The binder in this study, a nanobody of 122 residues, covered a largely helical surface on an XRE family transcriptional regulator from Burkholderiales. Long, charged arginine and glutamate side chains lay there beside a small nonpolar patch. All structures and binding outcomes described here were computational estimates, and none has been measured.

Target sequence: MTRVIVNKPQPLEARFALERDRVQAAFGSRLREFRVAKQLTLEMLADRADLHANYVGAVERGERNLSLYNVWRIAHGLGVAPADLMQALPERETQA

Starting nanobody: EVQLVESGGGLVQPGRSLTLSCAASGFTVEYYFMGWYRQAPGKQRELVALIAPFMIIYADSVKGRFTISRDNAKNSIYLQMNSLRPEDTALYYCAKIDDYDNINSDSPLNYWGQGTQVTVSS

Here is the predicted structure of the unmutated complex.
């Protein structure tokens, strides 16, 4: 049986990697703010979201480009709307 | 090196106001969790107010009377304390908060200033 080779994801270009890192850091920082406001430990939030505490910690540190599904799971764990987690995301830096 | 220097404490009568200041160096206050804590004699250090990039938290005992603020140009945070009461008497500390699981405690993971004394007495 011949396997069809599909396009693999390309590494993100350096200028977009910096942009991605900013987006991930902003999301992670806002998540941390909600968790602190709710007085949850990392383990408590992770348990509520059905995620590993190490993963939630990495998200808070801006180290993960998390899926939409995981945004939803984390919002559920916090008891907030997913939209609340998105409000701190930066504008795109595009200017002349 | 992280340094935090509190000022503005003093002796005041009940009902009066004070403003505490905390000048930070070694990091940019804008991007971190910062807090004012207080410790009365014989009591545990407790969170009074917390400021983060998009969030402010107050202890229930100070809501409506105290206001935390940040001045990014001076790399400083402030605590405006109005309608002071004798029970507000304490040593007040500025903190850079790094222990996100234990914000209500005097965690050694946080960075602390030396404190400034506030005494509310007739």
């Amino acid at each position: 049986m011949t396997r069809v080779i599909v396009n693999k994801p390309q590494p993100l270009e350096a200028r977009f990697a910096l942009e991605r890192d900013r987006v991930q850091a902003a999301f992670g920082s806002r998540l941390r703010e909600f968790r602190v406001a709710k007085q949850l430990t990392l383990e408590m939030l992770a348990d509520r979201a059905d995620l590993h505490a190490n993963y939630v910690g990495a998200v808070e540190r801006g180290e993960r480009n998390l899926s939409l599904y995981n945004v939803w799971r984390i919002a559920h764990g916090l008891g907030v709307a997913p939209a609340d987690l998105m409000q701190a995301l930066p504008e795109r830096e595009t200017q002349a | 090196e992280v340094q935090l220097v509190e000022s503005g404490g003093g002796l005041v009568q009940p009902g009066r106001s004070l403003t505490l200041s905390c000048a930070a160096s070694g990091f940019t206050v804008e991007y971190y969790f910062m807090g004012w804590y207080r410790q009365a004699p014989g009591k545990q250090r407790e969170l009074v107010a917390l400021i983060a990039p998009f969030m402010i938290i107050y202890a229930d005992s100070v809501k409506g009377r105290f206001t935390i603020s940040r001045d990014n140009a001076k790399n400083s945070i402030y605590l405006q304390m109005n309608s002071l009461r004798p029970e507000d008497t304490a040593l007040y500390y500025c903190a850079k908060i790094d222990d996100y699981d234990n914000i209500n405690s005097d965690s050694p993971l946080n960075y602390w200033g030396q404190g400034t004394q506030v005494t509310v007495s007739s």

Residues are numbered sequentially along each chain, not by an antibody scheme. All three of the nanobody's binding loops, CDR1, CDR2 and CDR3, initially met the target around its Glu33 and Val36. Each trial modified the best design so far, called the reference, which at first was the starting nanobody.

## Trial 1: P53I and L109F

Binder Pro53 in CDR2 grazed target Ser29 and Glu33, while Leu109 in CDR3 had no steady partner. The variant was dropped, being predicted to bind far worse. It could not be placed reliably on the target, so no contacts explained the loss.

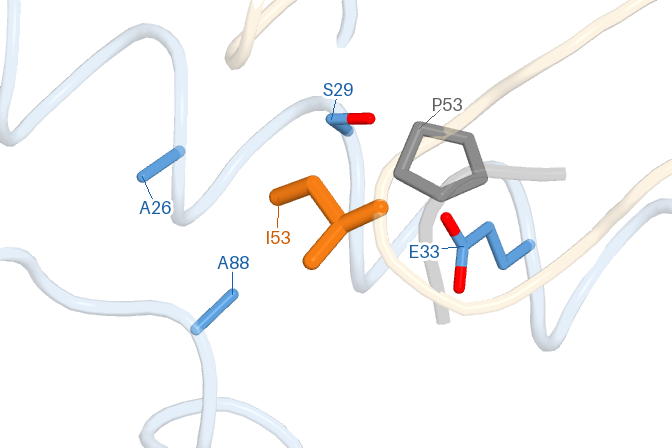
P53I near target Ala26, Ser29, Glu33 and Ala88, with the old side chain gray, the new one orange and target residues blue. The close-ups each come from a single predicted structure, whose polar contacts are dashed; some don't hold up in repeat predictions, and the text doesn't count them.

## Trial 2: A52G, I56T and I97D

Binder Ala52 in CDR2 rested against target Glu33, whereas Ile56 in CDR2 and Ile97 in CDR3 made no lasting contact. The predicted effect was a sharp reduction in binding, and the reference stood. No dependable complex emerged; removing nonpolar bulk may have loosened the loops themselves.

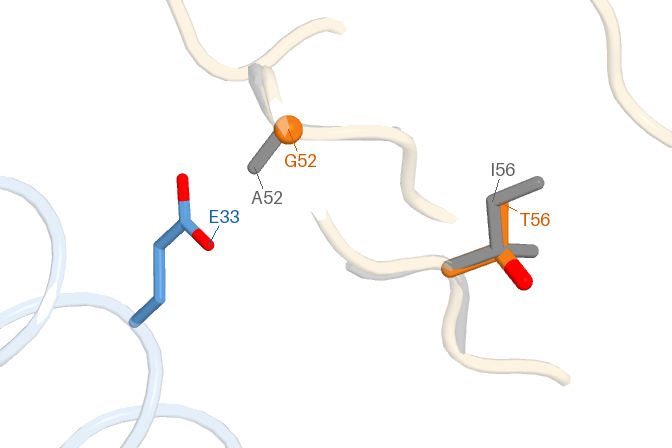
A52G and I56T laid onto the reference pose, with target Glu33.

## Trial 3: F33D, P53R and N104T

In CDR1, binder Phe33 lay against target Arg32, Glu33 and Val36. The binder's Pro53 made only glancing contact, and its Asn104 in CDR3 none that persisted. This combination was likely a far poorer binder and was discarded. Its placement was uncertain, but aspartate would be a poor substitute for a broad ring and might repel target Glu33.

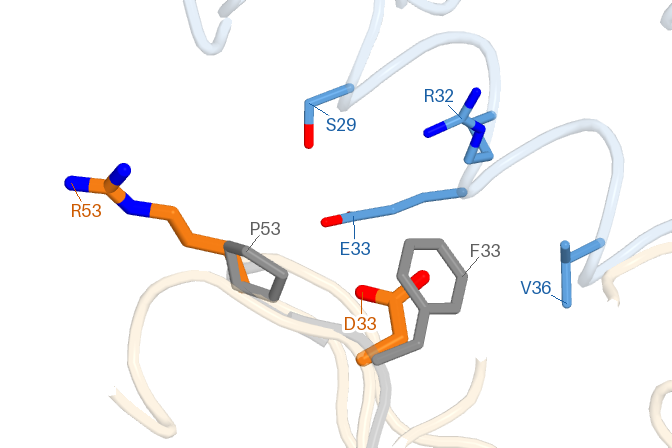
F33D and P53R laid onto the reference pose, with target Ser29, Arg32, Glu33 and Val36.

## Trial 4: P53K, I57L, D101N and N104D

Binder Asp101 in CDR3 formed a salt bridge with target Arg35, touched Thr41 and hydrogen-bonded to the Leu42 backbone. Binder Ile57 in CDR2 brushed target Val36 and Ala37, while binder Pro53 and Asn104 offered little or no contact. Against the reference, the variant was predicted to be much weaker and was rejected. No clear pose resulted. Neutralizing the aspartate would forfeit its salt bridge, one possible cause among four substitutions.

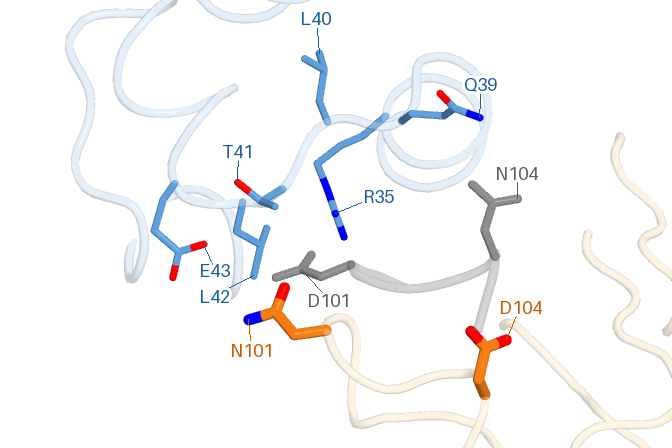
D101N and N104D, with target residues including Arg35, Thr41 and Leu42.

## Trial 5: Y32R, F33W and P108E

Binder Tyr32 in CDR1 and Pro108 in CDR3 had no steady partners, while Phe33 covered target Arg32, Glu33 and Val36. Bearing these substitutions, the nanobody was expected to bind far less strongly and was set aside. Its orientation was unresolved. Tryptophan may have been too large for the phenylalanine's place, though it was not tested alone.

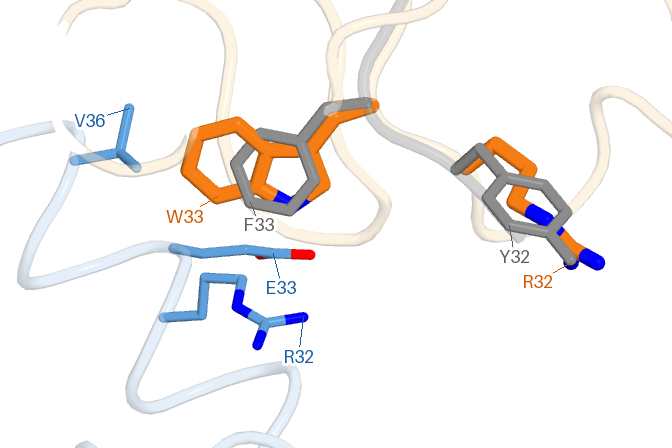
F33W and Y32R laid onto the reference pose, with target Arg32, Glu33 and Val36.

## Trial 6: P53Q, Y100V and I103V

In CDR3, binder Tyr100 leaned on target Arg32 and Val36, and binder Ile103 met the same valine; Pro53 only skimmed the target. The variant was dropped for far worse predicted binding. It had no reliable pose, but shortening both CDR3 side chains plausibly thinned the packing around target Val36.

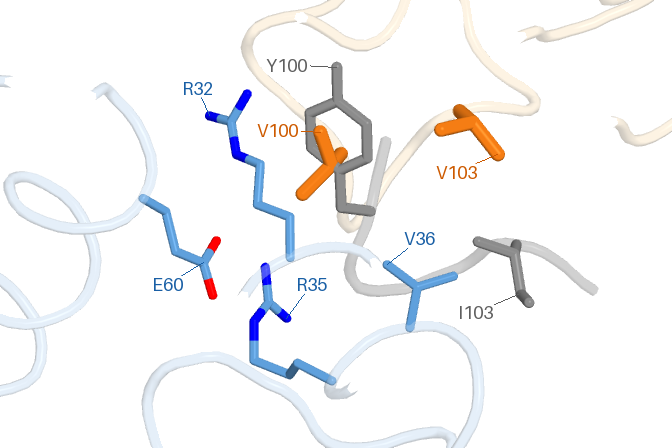
Y100V and I103V, with target Arg32, Arg35, Val36 and Glu60.

## Trial 7: A52N, P53N and F54K

Binder Ala52 and Pro53 sat by target Glu33. Their CDR2 neighbour Phe54 lay against target Arg30 and Ala88, its backbone hydrogen-bonding to Arg30 and Glu33. The substitutions greatly reduced computed binding and were not kept. With no trustworthy complex, the cause remained open, although three consecutive polar replacements could have altered both loop shape and packing.

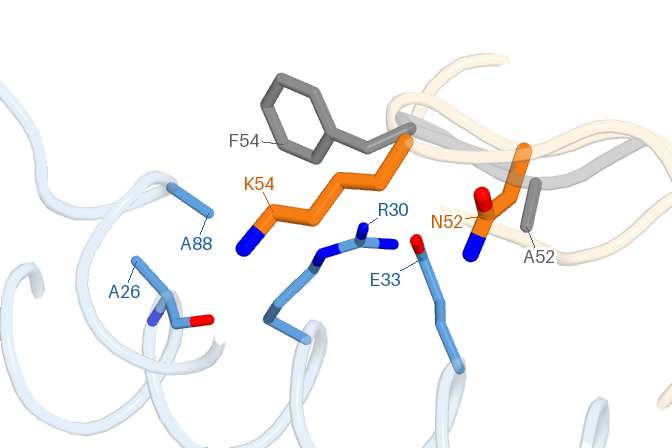
F54K and A52N laid onto the reference pose, with target Ala26, Arg30, Glu33 and Ala88.

## Trial 8: A52N, Y100V, D101Y and N104Q

Binder Ala52 touched target Glu33, binder Tyr100 met target Arg32 and Val36, and binder Asp101 paired with target Arg35; Asn104 had no regular partner. The result was likely a much poorer binder, leaving the reference unchanged. New contacts could not be assigned. Replacing a packed ring and the adjacent acid may have undermined CDR3's hold.

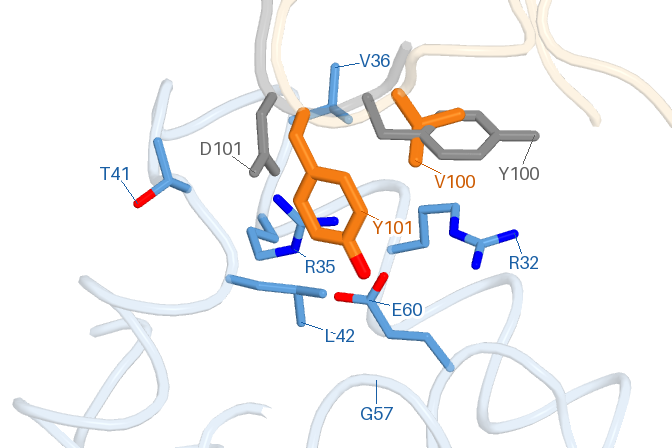
D101Y and Y100V laid onto the reference pose, with target residues including Arg32, Arg35, Val36, Thr41 and Leu42.

## Trial 9: F33T and Y100K

The binder's Phe33 and Tyr100 both bore on target Arg32 and Val36. Relative to the reference, the variant was modelled as far weaker and was discarded. It found no convincing pose. Two aromatic surfaces were gone, and lysine may have brought unwelcome positive charge near the target's arginines.

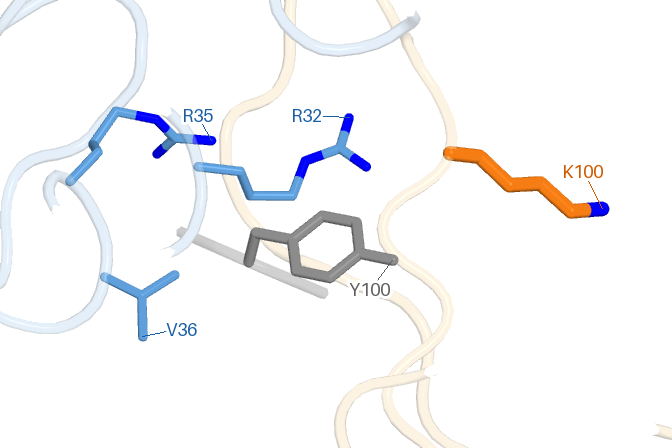
Y100K laid onto the reference pose, with target Arg32, Arg35 and Val36.

## Trial 10: A52S, F54L and I103W

Binder Ala52 contacted target Glu33, binder Phe54 lay on target Arg30 and Ala88, and binder Ile103 touched target Val36. With these substitutions, the nanobody was predicted to bind much less strongly and was rejected. Its position was indeterminate. Positions 54 and 103 remained hydrophobic, suggesting that shape mattered, though the added hydroxyl at 52 could also have interfered.

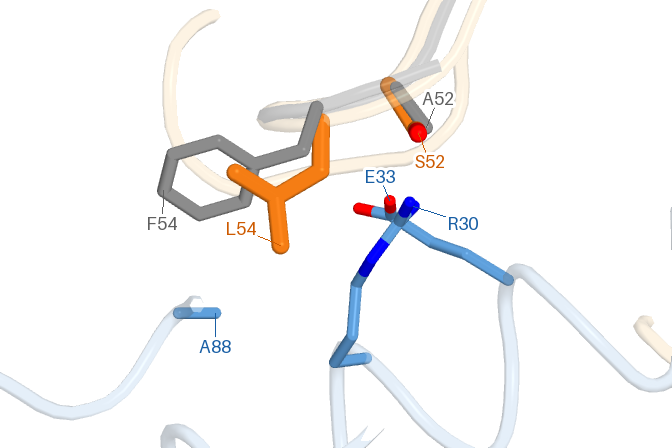
F54L and A52S laid onto the reference pose, with target Arg30, Glu33 and Ala88.

## Trial 11: F33L and Y100S

These substitutions again replaced the two binder rings that met target Arg32 and Val36. The variant was dropped, with far worse computed binding. No secure pose was obtained. Since neither replacement added charge, lost aromatic packing was the simpler explanation.

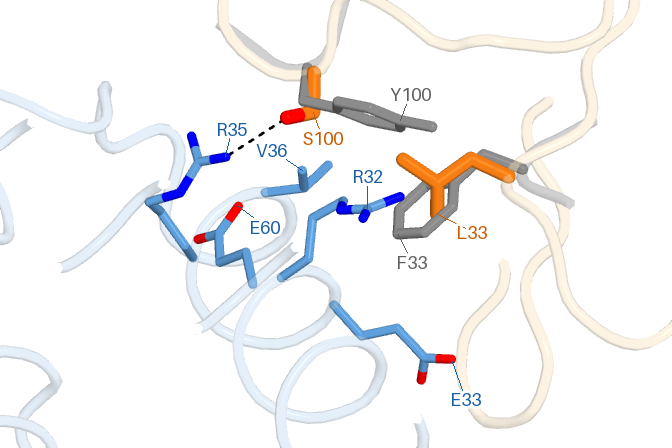
Y100S and F33L, with target Arg32, Glu33, Arg35, Val36 and Glu60.

## Trial 12: F54D and Y100F

Binder Phe54 rested on target Arg30 and Ala88, and binder Tyr100 on target Arg32 and Val36. The predicted effect was a steep fall in binding, so the reference remained. The complex was poorly defined. Exchanging a ring for an acid near target Glu33 seemed the likelier cause, but loss of the tyrosine hydroxyl could not be excluded.

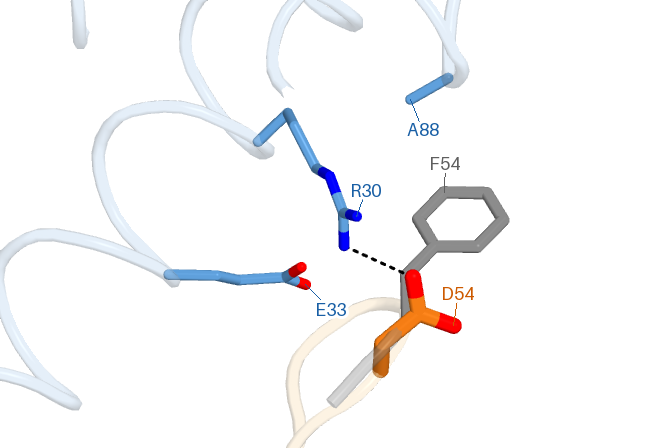
F54D, with target Arg30, Glu33 and Ala88.

## Trial 13: Y32R and L109F

Neither Tyr32 nor Leu109 of the binder engaged the target steadily. This pair of substitutions gave a likely better binder, which became the reference.

Binder Arg32 formed a salt bridge with target Asp21, touched Ala25 and hydrogen-bonded to the backbone of Arg61, against which binder Phe109 now lay. The pose shifted: binder Glu30 paired with target Arg22, and binder Tyr31 settled onto target Ala25 and Ala26. In exchange, binder Phe33 and Met55 left target Val36, and Met55 also left target Ala37. The broader CDR1 contact, with its complementary charges, probably outweighed these losses. Each substitution had earlier appeared in a rejected variant, showing how much the accompanying changes mattered.

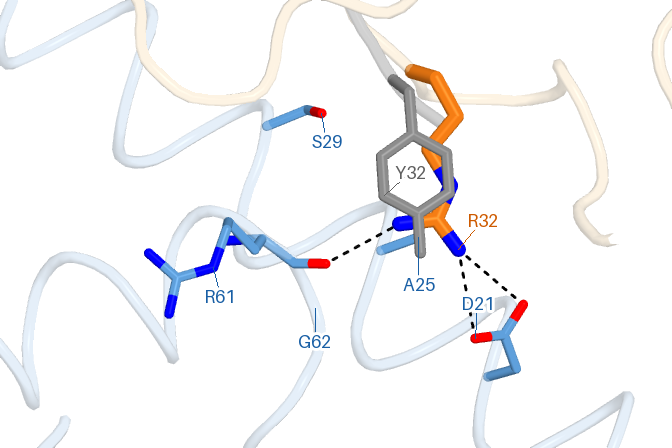
Y32R with the old binder laid onto the new pose, beside target Asp21, Ala25, Ser29, Arg61 and Gly62.

## Trial 14: F33W, F54R, P108E and F109L

Binder Phe33 now covered target Ser29, Arg32 and Glu33, binder Phe54 met target Arg30 and Glu33, and binder Phe109 touched target Arg61; Pro108 remained unengaged. Against the new reference, the variant was predicted to be far weaker and was discarded. It lacked a credible pose. Tryptophan may again have crowded the interface, and arginine at 54 may have repelled target Arg30.

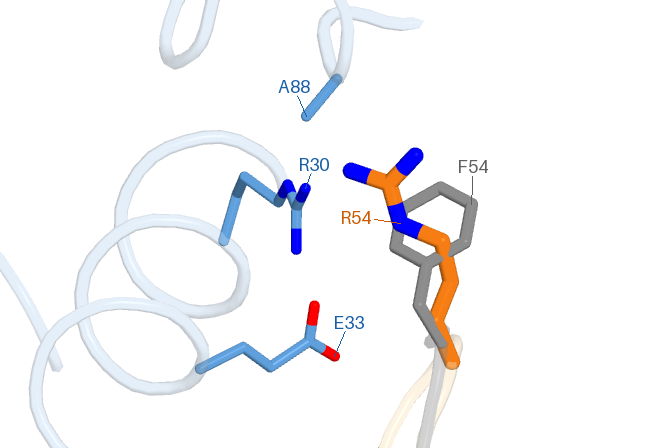
F54R, with target Arg30, Glu33 and Ala88.

## Trial 15: P53H, N102S and F109L

In the shifted pose, binder Pro53 pressed on target Ser29 and Glu33. In CDR3, Asn102 had no steady contact and Phe109 met target Arg61. Bearing these substitutions, the nanobody was predicted to bind more strongly, and all three were carried forward.

Binder His53 reached target Ala26 and Ala88, hydrogen-bonded to the Ala26 backbone, and used its own backbone to bond with Glu33. Unlike proline, histidine has a backbone NH to donate, which may have helped. Binder Thr28 gained a hydrogen bond to target Asp21, as did the binder's Met55 backbone to target Glu33, although binder Asp98 came near the like-charged target Glu63. Ser102 and Leu109 made no lasting contact, making position 53 the plausible but unproven source of the gain.

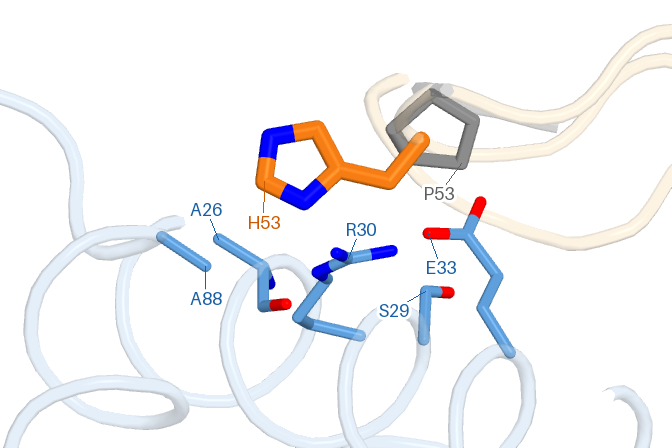
P53H, with target Ala26, Ser29, Arg30, Glu33 and Ala88.

## Trial 16: S105E and L109F

Neither Ser105 nor Leu109 in CDR3 had a regular target partner. The variant brought no clear gain or loss in predicted binding, and the reference stayed. Glu105 remained unengaged, while Phe109 regained target Arg61. Binder Asp98 traded its proximity to target Glu63 for a salt bridge with target Arg32. However, binder Arg32 lost its packing against target Ala25, and binder Tyr100 against target Arg32, so the changes may have cancelled.

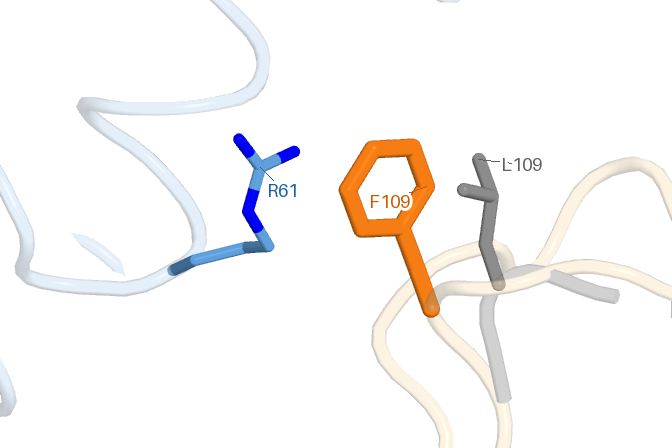
L109F, with target Arg61.

## Trial 17: R32Y, H53P, M55L and D98E

Binder Arg32 held target Asp21, Ala25 and Arg61, and binder His53 met target Ala26, Glu33 and Ala88. Binder Met55 also engaged target Glu33, while binder Asp98 touched target Arg61 and bonded through its backbone to target Arg32. Together the substitutions greatly reduced predicted binding and were rejected.

Tyr32 and Glu98 had no steady contacts, and Pro53 merely grazed target Glu33. The pose moved, and CDR1 lost links to target Asp21, Arg22 and Ala25. Binder Leu55 lay on target Glu33, Val36 and Ala37, and binder Phe33 and Ile103 returned to Val36. That nonpolar packing apparently could not replace the lost polar network.

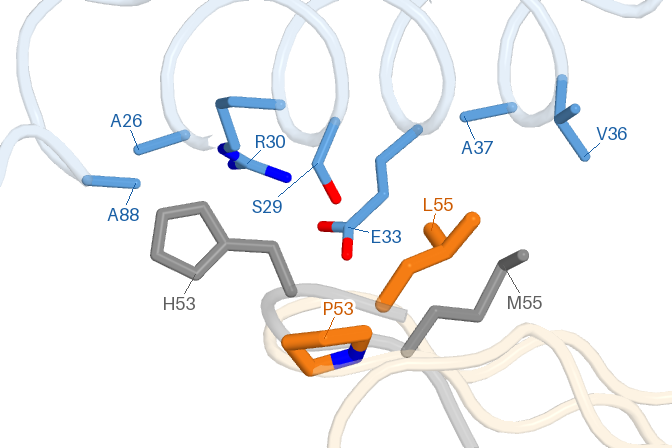
H53P and M55L, with target residues including Ala26, Glu33, Val36, Ala37 and Ala88.

## Trial 18: H53I, D106P, P108E and L109F

Binder His53 contacted target Ala26, Glu33 and Ala88, whereas Asp106, Pro108 and Leu109 in CDR3 had no steady partners. The variant was likely a better binder than the reference and replaced it.

Ile53 gave up the hydrogen bond to target Ala26 but kept the backbone bond to Glu33, and fitted against target Ala26, Ser29, Arg30, Glu33 and Ala88. Binder Phe109 met target Arg61, binder Met55 regained target Val36, and binder Asp98 no longer lay close to target Glu63, though binder Tyr100 lost target Arg32. Pro106 and Glu108 stayed unengaged. Fuller packing at 53 may have contributed, but no substitution was isolated. Ile53 and Phe109 had fared badly in trial 1, suggesting that they depended on their setting, perhaps the pose adopted in trial 13.

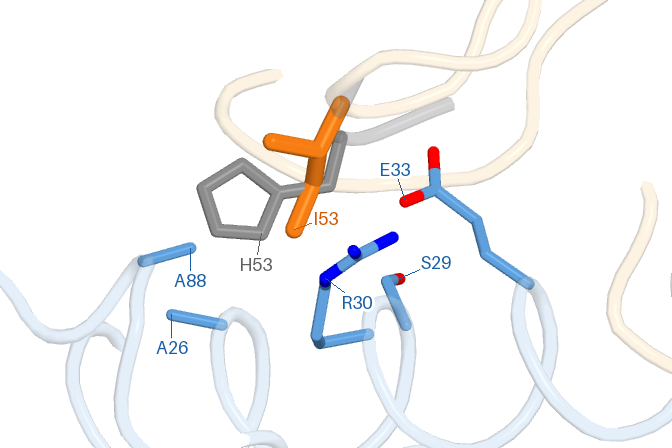
H53I, with target Ala26, Ser29, Arg30, Glu33 and Ala88.

## The resulting design

The trial 18 variant was the best overall, with a confidently modelled interface and far better predicted binding than the starting nanobody. It carried Y32R, P53I, N102S, D106P, P108E and L109F.

Final sequence: EVQLVESGGGLVQPGRSLTLSCAASGFTVEYRFMGWYRQAPGKQRELVALIAIFMIIYADSVKGRFTISRDNAKNSIYLQMNSLRPEDTALYYCAKIDDYDSINSPSEFNYWGQGTQVTVSS

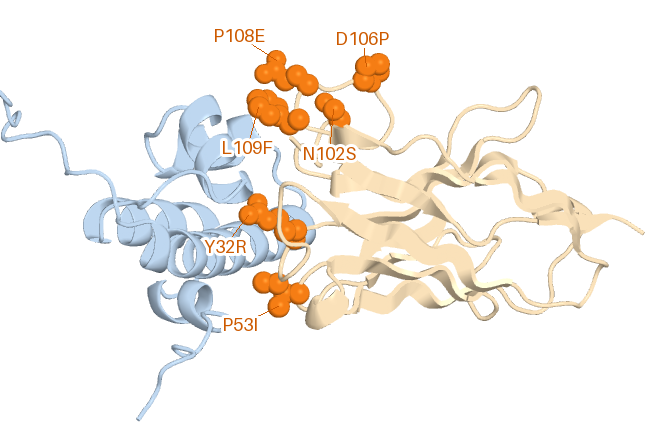
The final complex, with the target pale blue, the binder pale orange and side chains that differ from the start as orange spheres.

The predictions favored a packed centre flanked by complementary charges. On one side, binder Glu30 and Arg32 paired with target Arg22 and Asp21, respectively, while binder Tyr31 covered target Ala25 and Ala26. On the other, binder Asp101 paired with target Arg35. Between them, the favored binder had a small alanine at 52, aromatic rings at 33, 54 and 100, and a CDR2 backbone able to hydrogen-bond to target Glu33. Once CDR1 was more broadly engaged, designs with histidine or, better, isoleucine at 53 outranked those with proline. Phenylalanine at 109 added contact with target Arg61 but appeared dispensable.

The predictions disfavored every variant that replaced binder Ala52, Phe33, Phe54, Tyr100 or Asp101, even conservatively, although those changes always came with others. They also argued against recovering contact around target Val36 at the expense of the CDR1 salt bridges.